# Mutating a minibinder against a Nocardioides SGNH/GDSL hydrolase

A tryptophan on a surface helix is the most distinctive residue at this site on an SGNH/GDSL hydrolase family protein from Nocardioides. Small and polar residues share its helix, and charged side chains lie nearby. The binder is a three-helix miniprotein of 66 residues. All structures and binding outcomes here are computational predictions, and none comes from an experiment.

Target sequence, possibly one domain of the protein: MRIVLVGDSHLERLGVKGEQVGVAAGALVVNAARGGALAADLAAQVRSQSITPDDVVVVSVGTNDAAPAAATPREAFRTHLAAVVDLVRARRWVYLAPPGVVPGAPGAQGRTNAAISWYSQTAEQVFVARRGAVVDTRDLLEDLGDDAFEDDGLHLTERAYDVLLPPLVTASS

Starting binder: MDEATRRRHRRRLFRDVRAENGVPADAPYSPGQLGLLRDFFRAVGVDPDSPEARANLAFYEEEAAR

Computed backbone of the complex, before any changes:
């Protein structure tokens, strides 16, 4: 069994903690996520990994689609996600919901948490319809508040990832 | 779609919209706050009178009646 990570920087930056997820879940972890990825980029990432029904696929997207620079139309965002979950048969889909941003921080680059929530809601609908699991990152990180984020107000701290690891293992197992 | 999940989504969206507009987290519901949600839908390119937007607005009215 493999756990295949696709999406954006929130999974790309999991780094060595991906191995901890793999050990705890009894799986090899492969990380195809890349910073800046949009929902439109997911199909290429998924194709690159030769997904089989023994693979768990963990997805993180929406943060970049919600950015003013991208402003992906919501129905296009939904369509890209629906296409990727229909592209291959995975053992399980896991959506790592976006953590949000620190409003006004330099790395937020005009994103708002309402916009991120709107895209995240759309993504959750797609994955839940395919009996996927959701890791509700914003809920899990609530007690850390702004301390969940690096100084840029966008990327997660090591402490935030430590909070996310057990729920991520549970969802991926 | 699971009703509990739908309620969670709508509560989070409303909370985020209120926070963006300076409404304190513990402030009571007020009908004027629906205007903030309509403005949010316009900002993300959603017709505030569409069925999807209206379902969100109706949810908040139900929550306020509680």
């Amino acid at each position: 069994m493999r756990i295949v990570l696709v999406g954006d920087s929130h999974l790309e930056r999991l780094g060595v903690k991906g191995e901890q997820v793999g050990v705890a879940a009894g799986a090899l972890v492969v990380n195809a996520a890349r910073g800046g990825a949009l929902a439109a980029d997911l199909a290429a990432q998924v194709r690159s990994q030769s997904i089989t029904p023994d693979d768990v696929v963990v997805v993180s997207v929406g943060t970049n689609d919600a950015a003013p620079a991208a402003a992906t139309p919501r129905e296009a965002f939904r369509t890209h996600l629906a296409a990727v979950v229909d592209l291959v048969r995975a053992r399980r889909w896991v959506y790592l919901a976006p953590p949000g941003v620190v409003p006004g921080a330099p790395g937020a680059q005009g994103r708002t948490n309402a916009a991120i929530s709107w895209y995240s809601q759309t993504a959750e609908q797609v994955f839940v319809a395919r009996r996927g699991a959701v890791v509700d990152t914003r809920d899990l990180l609530e007690d850390l508040g702004d301390d969940a984020f690096e100084d840029d107000g966008l990327h997660l701290t090591e402490r935030a990832y430590d909070v996310l690891l057990p729920p991520l293992v549970t969802a991926s197992s | 779609m699971d009703e509990a999940t739908r309620r969670r989504h709508r509560r989070r969206l409303f909370r985020d919209v209120r926070a963006e507009n300076g409404v304190p987290a513990d402030a009571p519901y007020s009908p004027g706050q629906l205007g903030l949600l309509r403005d949010f839908f316009r900002a993300v390119g959603v017709d505030p009178d569409s069925p999807e937007a209206r379902a969100n607005l109706a949810f908040y009215e139900e929550e306020a009646a509680r």

Initially, binder helix 1 runs along the target from Thr112 to Gln125 and reaches Asp136 and Arg138, while residues from all three binder helices meet target Trp118. Every mutation is in the binder. Each mutant is built on and compared with the reference, the best design up to that point.

## 1. Positions 8 and 44

Changing arginine 8 to tyrosine and valine 44 to tryptophan is predicted to weaken binding. In helix 1, Tyr8 cannot keep the arginine's salt bridges to target Glu124 and Asp136. In helix 2, the bulky Trp44 gives up the valine's contact with target Trp118 and lies against target Ala66, Ala71, Ala115 and Tyr119. Either change could be responsible, and the starting design remains the reference.

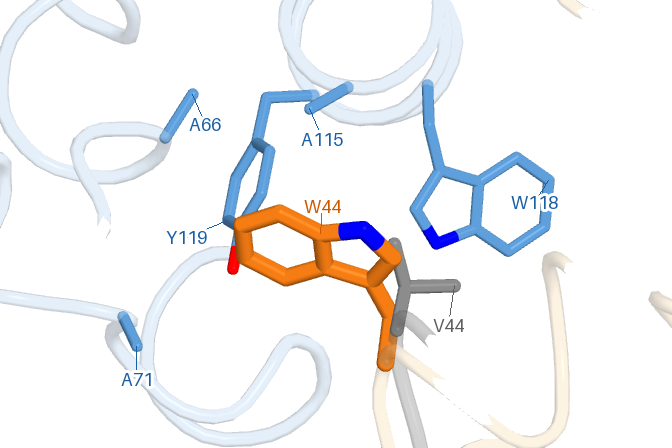
Valine 44 to tryptophan, with the old side chain in gray, the new one in orange, and target Ala66, Ala71, Ala115, Trp118 and Tyr119 in blue. The close-ups each come from a single predicted structure, whose polar contacts are dashed; some don't hold up in repeat predictions, and the text doesn't count them.

## 2. Position 20

Glutamate 20 to aspartate, in helix 1, is predicted to strengthen binding greatly. Glu20 hydrogen-bonds to target Thr112. Asp20 still rests against that threonine but bonds to the backbone of target Ala114. The shorter side chain probably places its carboxylate well for the free backbone NH groups at the start of the target helix. This mutant becomes the reference.

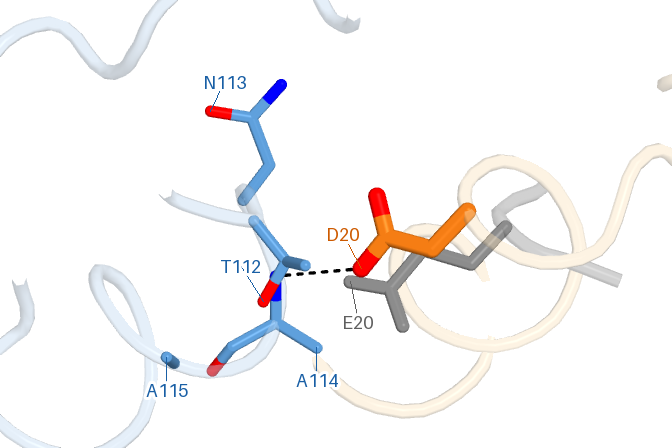
Glutamate 20 to aspartate beside target Thr112, Asn113, Ala114 and Ala115.

## 3. Positions 43 and 56

With alanine 43 to serine and asparagine 56 to histidine, the design is a better predicted binder. Position 43, in helix 2, has no lasting contact with the target in either form. His56, in helix 3, grazes target Trp118, which the asparagine does not. An added ring beside the indole may help, although neither mutation is tested alone. Both are carried forward.

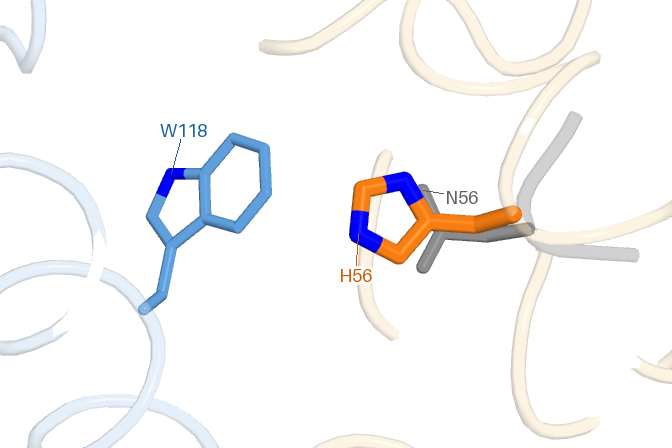
Asparagine 56 to histidine near target Trp118.

## 4. Positions 50, 58 and 61

Serine 50 to aspartate, alanine 58 to aspartate and glutamate 61 to alanine leave predicted binding about the same. These loop and helix 3 positions stay clear of the target before and after. Binder Glu52 gains a hydrogen bond to target Gln125 without evident benefit, and the reference stands.

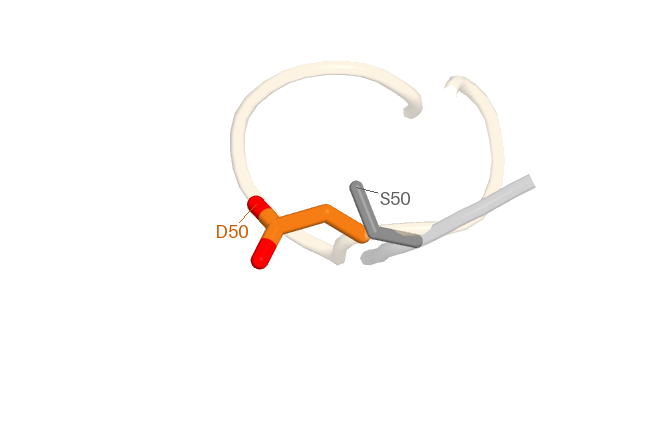
Serine 50 to aspartate, with no target residue close enough to draw.

## 5. Positions 1 and 50

Methionine 1 to leucine with serine 50 to aspartate makes little difference to predicted binding. Leu1 keeps the methionine's contact with target Gln125 and adds target Val128, while Asp50 again makes none. Extra contact at the presumably flexible chain end seems to count for little. Neither mutation is kept.

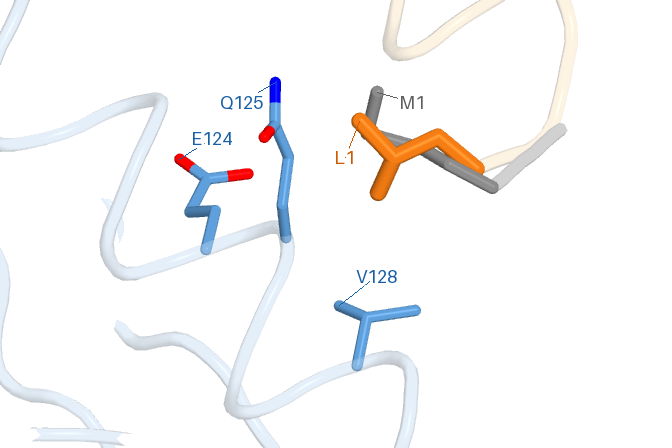
Methionine 1 to leucine near target Glu124, Gln125 and Val128.

## 6. Positions 10, 15 and 59

The mutant combining arginine 10 to tyrosine, arginine 15 to alanine and phenylalanine 59 to arginine is predicted to bind more tightly. In helix 1, Ala15 removes a positive charge close to target Arg138, plausibly easing repulsion. Positions 10 and 59 remain off the interface, but binder His56 now settles against target Trp118. The gain cannot be assigned to one mutation, and all three enter the reference.

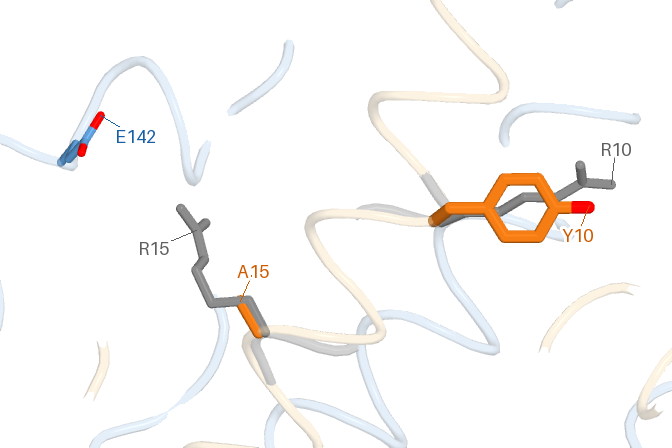
Arginine 15 to alanine and arginine 10 to tyrosine, shown with target Glu142.

## 7. Position 46

Valine 46 to alanine leaves predicted binding essentially unchanged. This loop valine lies against target Trp118, which the smaller alanine only brushes. Binder Asp20 also loses its bond to the target Ala114 backbone, so that bond alone may not explain the gain in mutant 2. The reference keeps Val46.

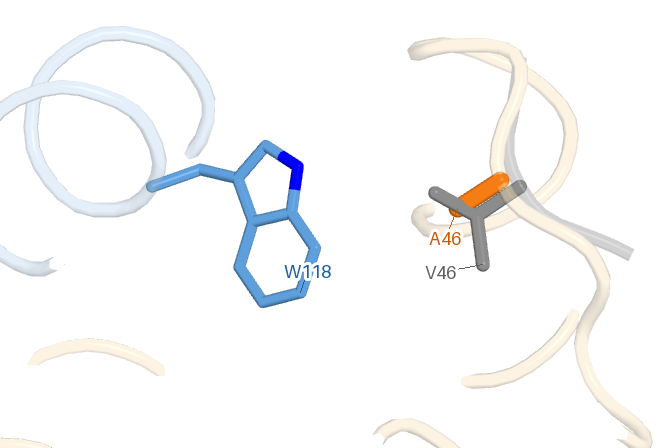
Valine 46 to alanine beside target Trp118.

## 8. Positions 13, 20 and 41

Leucine 13 to glutamine, aspartate 20 to isoleucine and phenylalanine 41 to tryptophan together give a far poorer predicted binder. No reliable binding arrangement emerges, so the new contacts are unknown. In the reference, Leu13 covers target Ala114 and Trp118, Phe41 also meets Trp118, and Asp20 bonds to the target backbone. Added polarity, added bulk or the lost carboxylate could each contribute. The mutant is dropped.

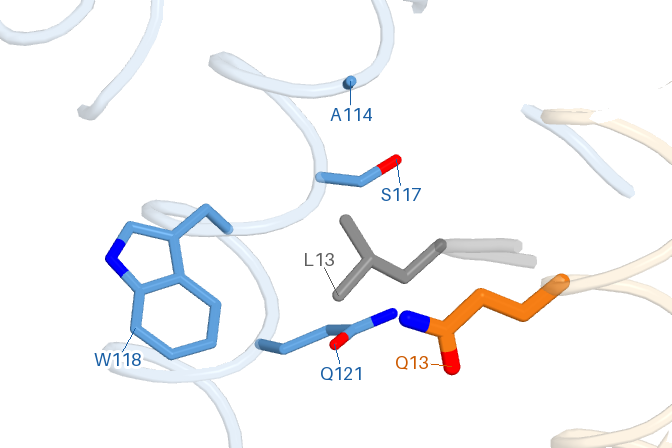
Leucine 13 to glutamine, overlaid on the reference pose, with target Ala114, Ser117, Trp118 and Gln121.

## 9. Position 16

Aspartate 16 to lysine is predicted to weaken binding sharply. From helix 1, Asp16 forms a hydrogen bond with target Ser117 and a salt bridge with target Arg138. Lys16 still touches target Asn113 and Ala114, but loses both polar interactions and probably repels the arginine. A new salt bridge from binder Arg12 to target Asp139 does not compensate, and Asp16 stays.

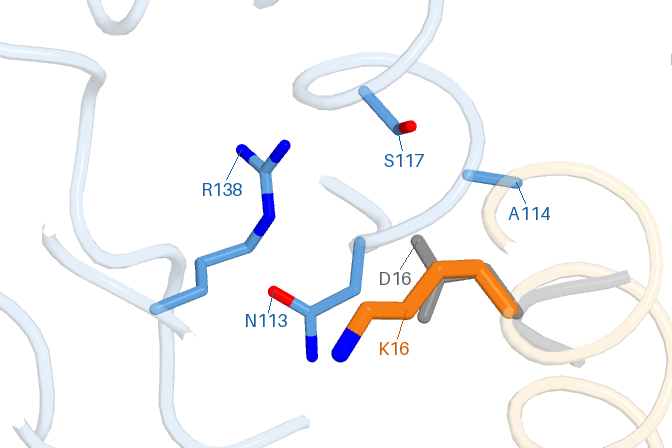
Aspartate 16 to lysine among target Asn113, Ala114, Ser117 and Arg138.

## 10. Positions 1 and 12

With methionine 1 to glutamine and arginine 12 to methionine, the design is predicted to bind more weakly. Gln1 shifts from target Gln125 to Val128. In helix 1, Met12 loses the arginine's salt bridge to target Asp136 and only skims the surface. Since position 1 tolerates leucine, the lost bridge is the likelier cause, even though Arg12 sits near the like-charged target Arg138. The reference is retained.

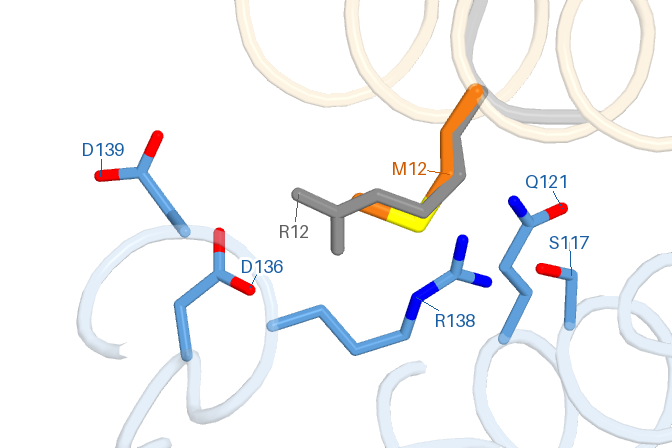
Arginine 12 to methionine near target Ser117, Gln121, Asp136, Arg138 and Asp139.

## 11. Position 16

Aspartate 16 to serine yields a much poorer predicted binder. Ser16 keeps the contacts with target Asn113 and Ala114, but trades the salt bridge to target Arg138 for a hydrogen bond and loses the bond to target Ser117. Neutral and positive replacements both fare badly, suggesting that the carboxylate itself matters. The mutation is discarded.

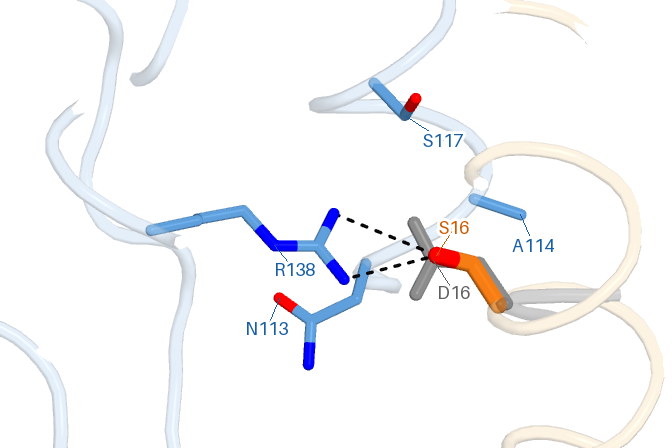
Aspartate 16 to serine with target Asn113, Ala114, Ser117 and Arg138.

## 12. Positions 16, 17 and 56

Aspartate 16 to tyrosine, valine 17 to lysine and histidine 56 to tryptophan are predicted to weaken binding severely. The mutant cannot be placed on the target with any certainty. Losing Asp16 may suffice, given mutants 9 and 11. That leaves open the effects of replacing Val17, which lightly touches target Ala114, and of enlarging the ring beside target Trp118. None is adopted.

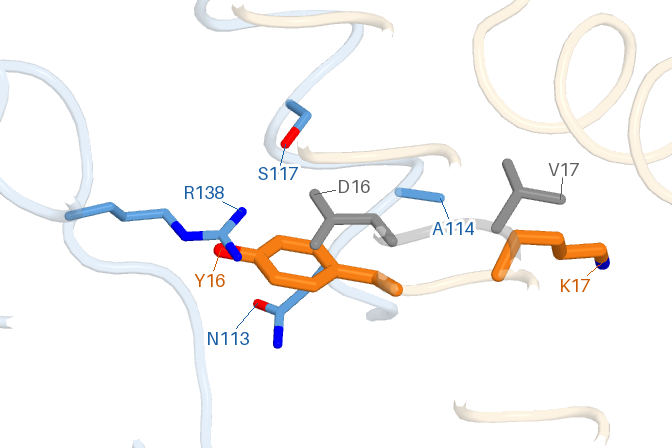
Aspartate 16 to tyrosine and valine 17 to lysine, overlaid on the reference pose, with target Asn113, Ala114, Ser117 and Arg138.

## 13. Positions 20, 40 and 52

The mutant with aspartate 20 to asparagine, phenylalanine 40 to tyrosine and glutamate 52 to glutamine is predicted to bind far more weakly. Its position on the target is uncertain. It neutralizes Asp20, near target Thr112, and Glu52, the helix 3 partner of target Arg74. It also adds a hydroxyl where Phe40 of helix 2 meets target Ala114, Ala115 and Trp118. These modest-looking changes cannot be separated, and the reference holds.

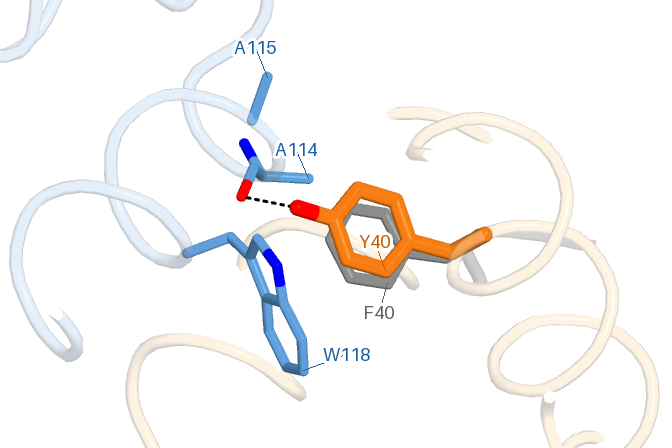
Phenylalanine 40 to tyrosine beside target Ala114, Ala115 and Trp118.

## 14. Position 8

Arginine 8 to serine has no appreciable effect on predicted binding. Ser8 loses the salt bridges to target Glu124 and Asp136 and makes no replacement contact. Those bridges appear dispensable, perhaps because they are exposed to water. This points toward Trp44 as the problem in mutant 1, though tyrosine need not behave like serine. The reference keeps Arg8.

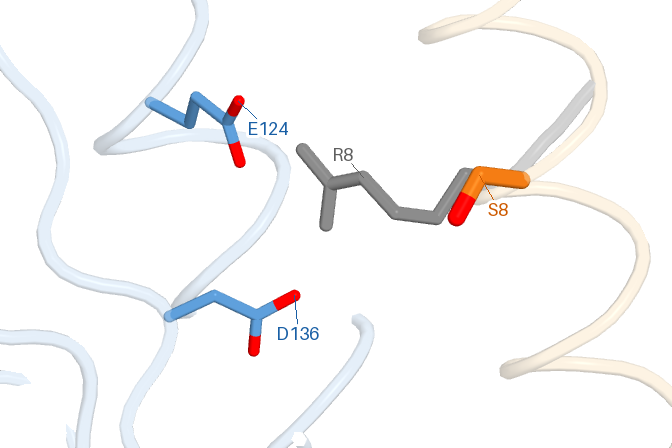
Arginine 8 to serine near target Glu124 and Asp136.

## 15. Positions 9, 12 and 40

Histidine 9 to phenylalanine, arginine 12 to asparagine and phenylalanine 40 to methionine make a far poorer predicted binder. Phe9, in helix 1, still touches target Gln121 but loses the histidine's hydrogen bonds to it and to target Glu124. Asn12 loses the bridge to target Asp136, and Met40 retains only a faint contact with target Ala114. New contacts from binder Asp20 to the target Asn113 backbone and from binder Val44 to target Ala115 do not offset these losses. The mutant is set aside.

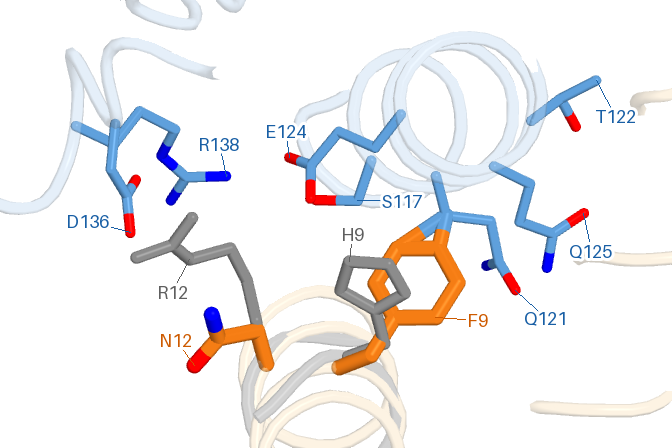
Histidine 9 to phenylalanine and arginine 12 to asparagine, with target residues including Gln121, Glu124, Asp136 and Arg138.

## 16. Position 40

Phenylalanine 40 to asparagine is predicted to weaken binding greatly. Asn40 hydrogen-bonds to target Trp118, but the ring's packing against that residue and target Ala114 and Ala115 is gone. Binder His9 loses its backbone bond to target Gln121 and binder Glu52 leaves Trp118, while binder Met1 gains contact with target Glu124. A polar bond apparently cannot replace broad nonpolar coverage here, so Phe40 stays.

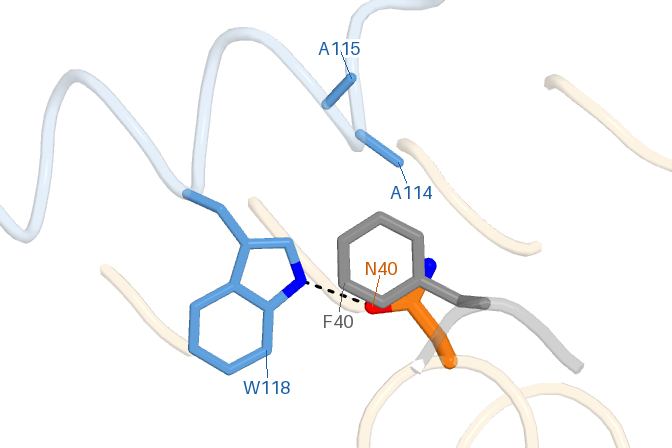
Phenylalanine 40 to asparagine with target Ala114, Ala115 and Trp118.

## 17. Positions 13 and 40

With leucine 13 to alanine and phenylalanine 40 to methionine, the design is predicted to bind much more weakly. No dependable model of the complex results. Both original side chains cover target Ala114 and Trp118, so shrinking one and removing the other's ring probably leaves that patch poorly filled, although both replacements are nonpolar. The reference is unchanged.

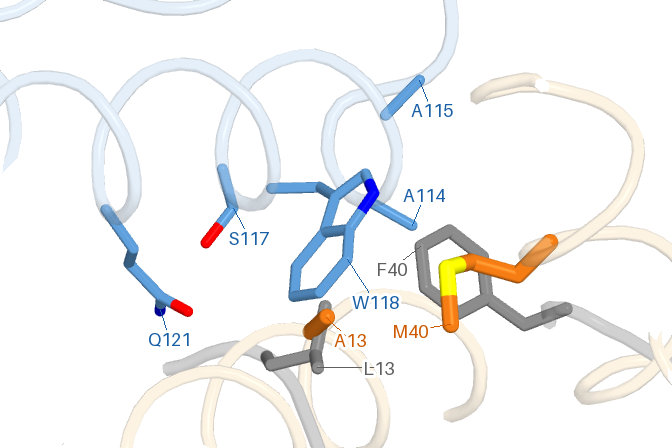
Leucine 13 to alanine and phenylalanine 40 to methionine near target Ala114, Ala115, Ser117, Trp118 and Gln121.

## The best design

Mutant 6 is the best overall, a far better predicted binder than the start, with a confidently modelled interface. It carries Tyr10, Ala15, Asp20, Ser43, His56 and Arg59.

Final binder: MDEATRRRHYRRLFADVRADNGVPADAPYSPGQLGLLRDFFRSVGVDPDSPEARAHLARYEEEAAR

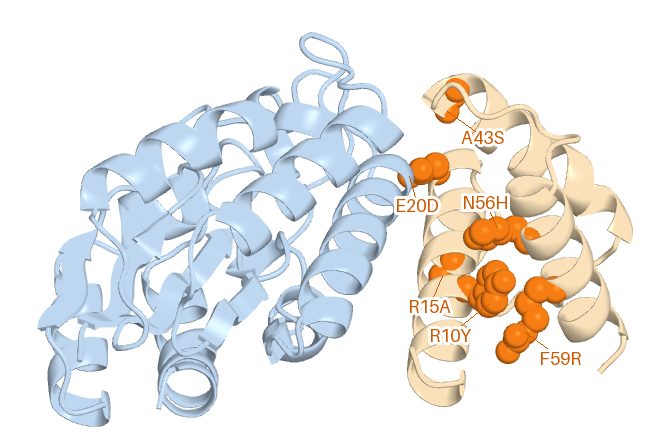
The final complex, with the target in pale blue, the binder in pale orange and the side chains that differ from the start as orange spheres.

## What this target wants from a binder

The predictions favor close nonpolar packing over target Trp118, Ala114 and Ala115. Binder Phe40 has the clearest support, and Leu13, Phe41, Val44 and His56 add to the cover, though none of these is mutated alone. They also favor short acidic side chains on helix 1: Asp16 facing target Ser117 and Arg138, and Asp20 at the start of the target helix.

On weaker evidence, the predictions favor keeping binder Arg12 opposite target Asp136, hydrogen bonding from binder His9, and a neutral position 15. Binder positions 1, 8, 46, 50, 58 and 61 tolerate some change. The changes to avoid are removing the carboxylate at 16, putting a small polar residue at 40 and, less certainly, shrinking 13 or enlarging 44.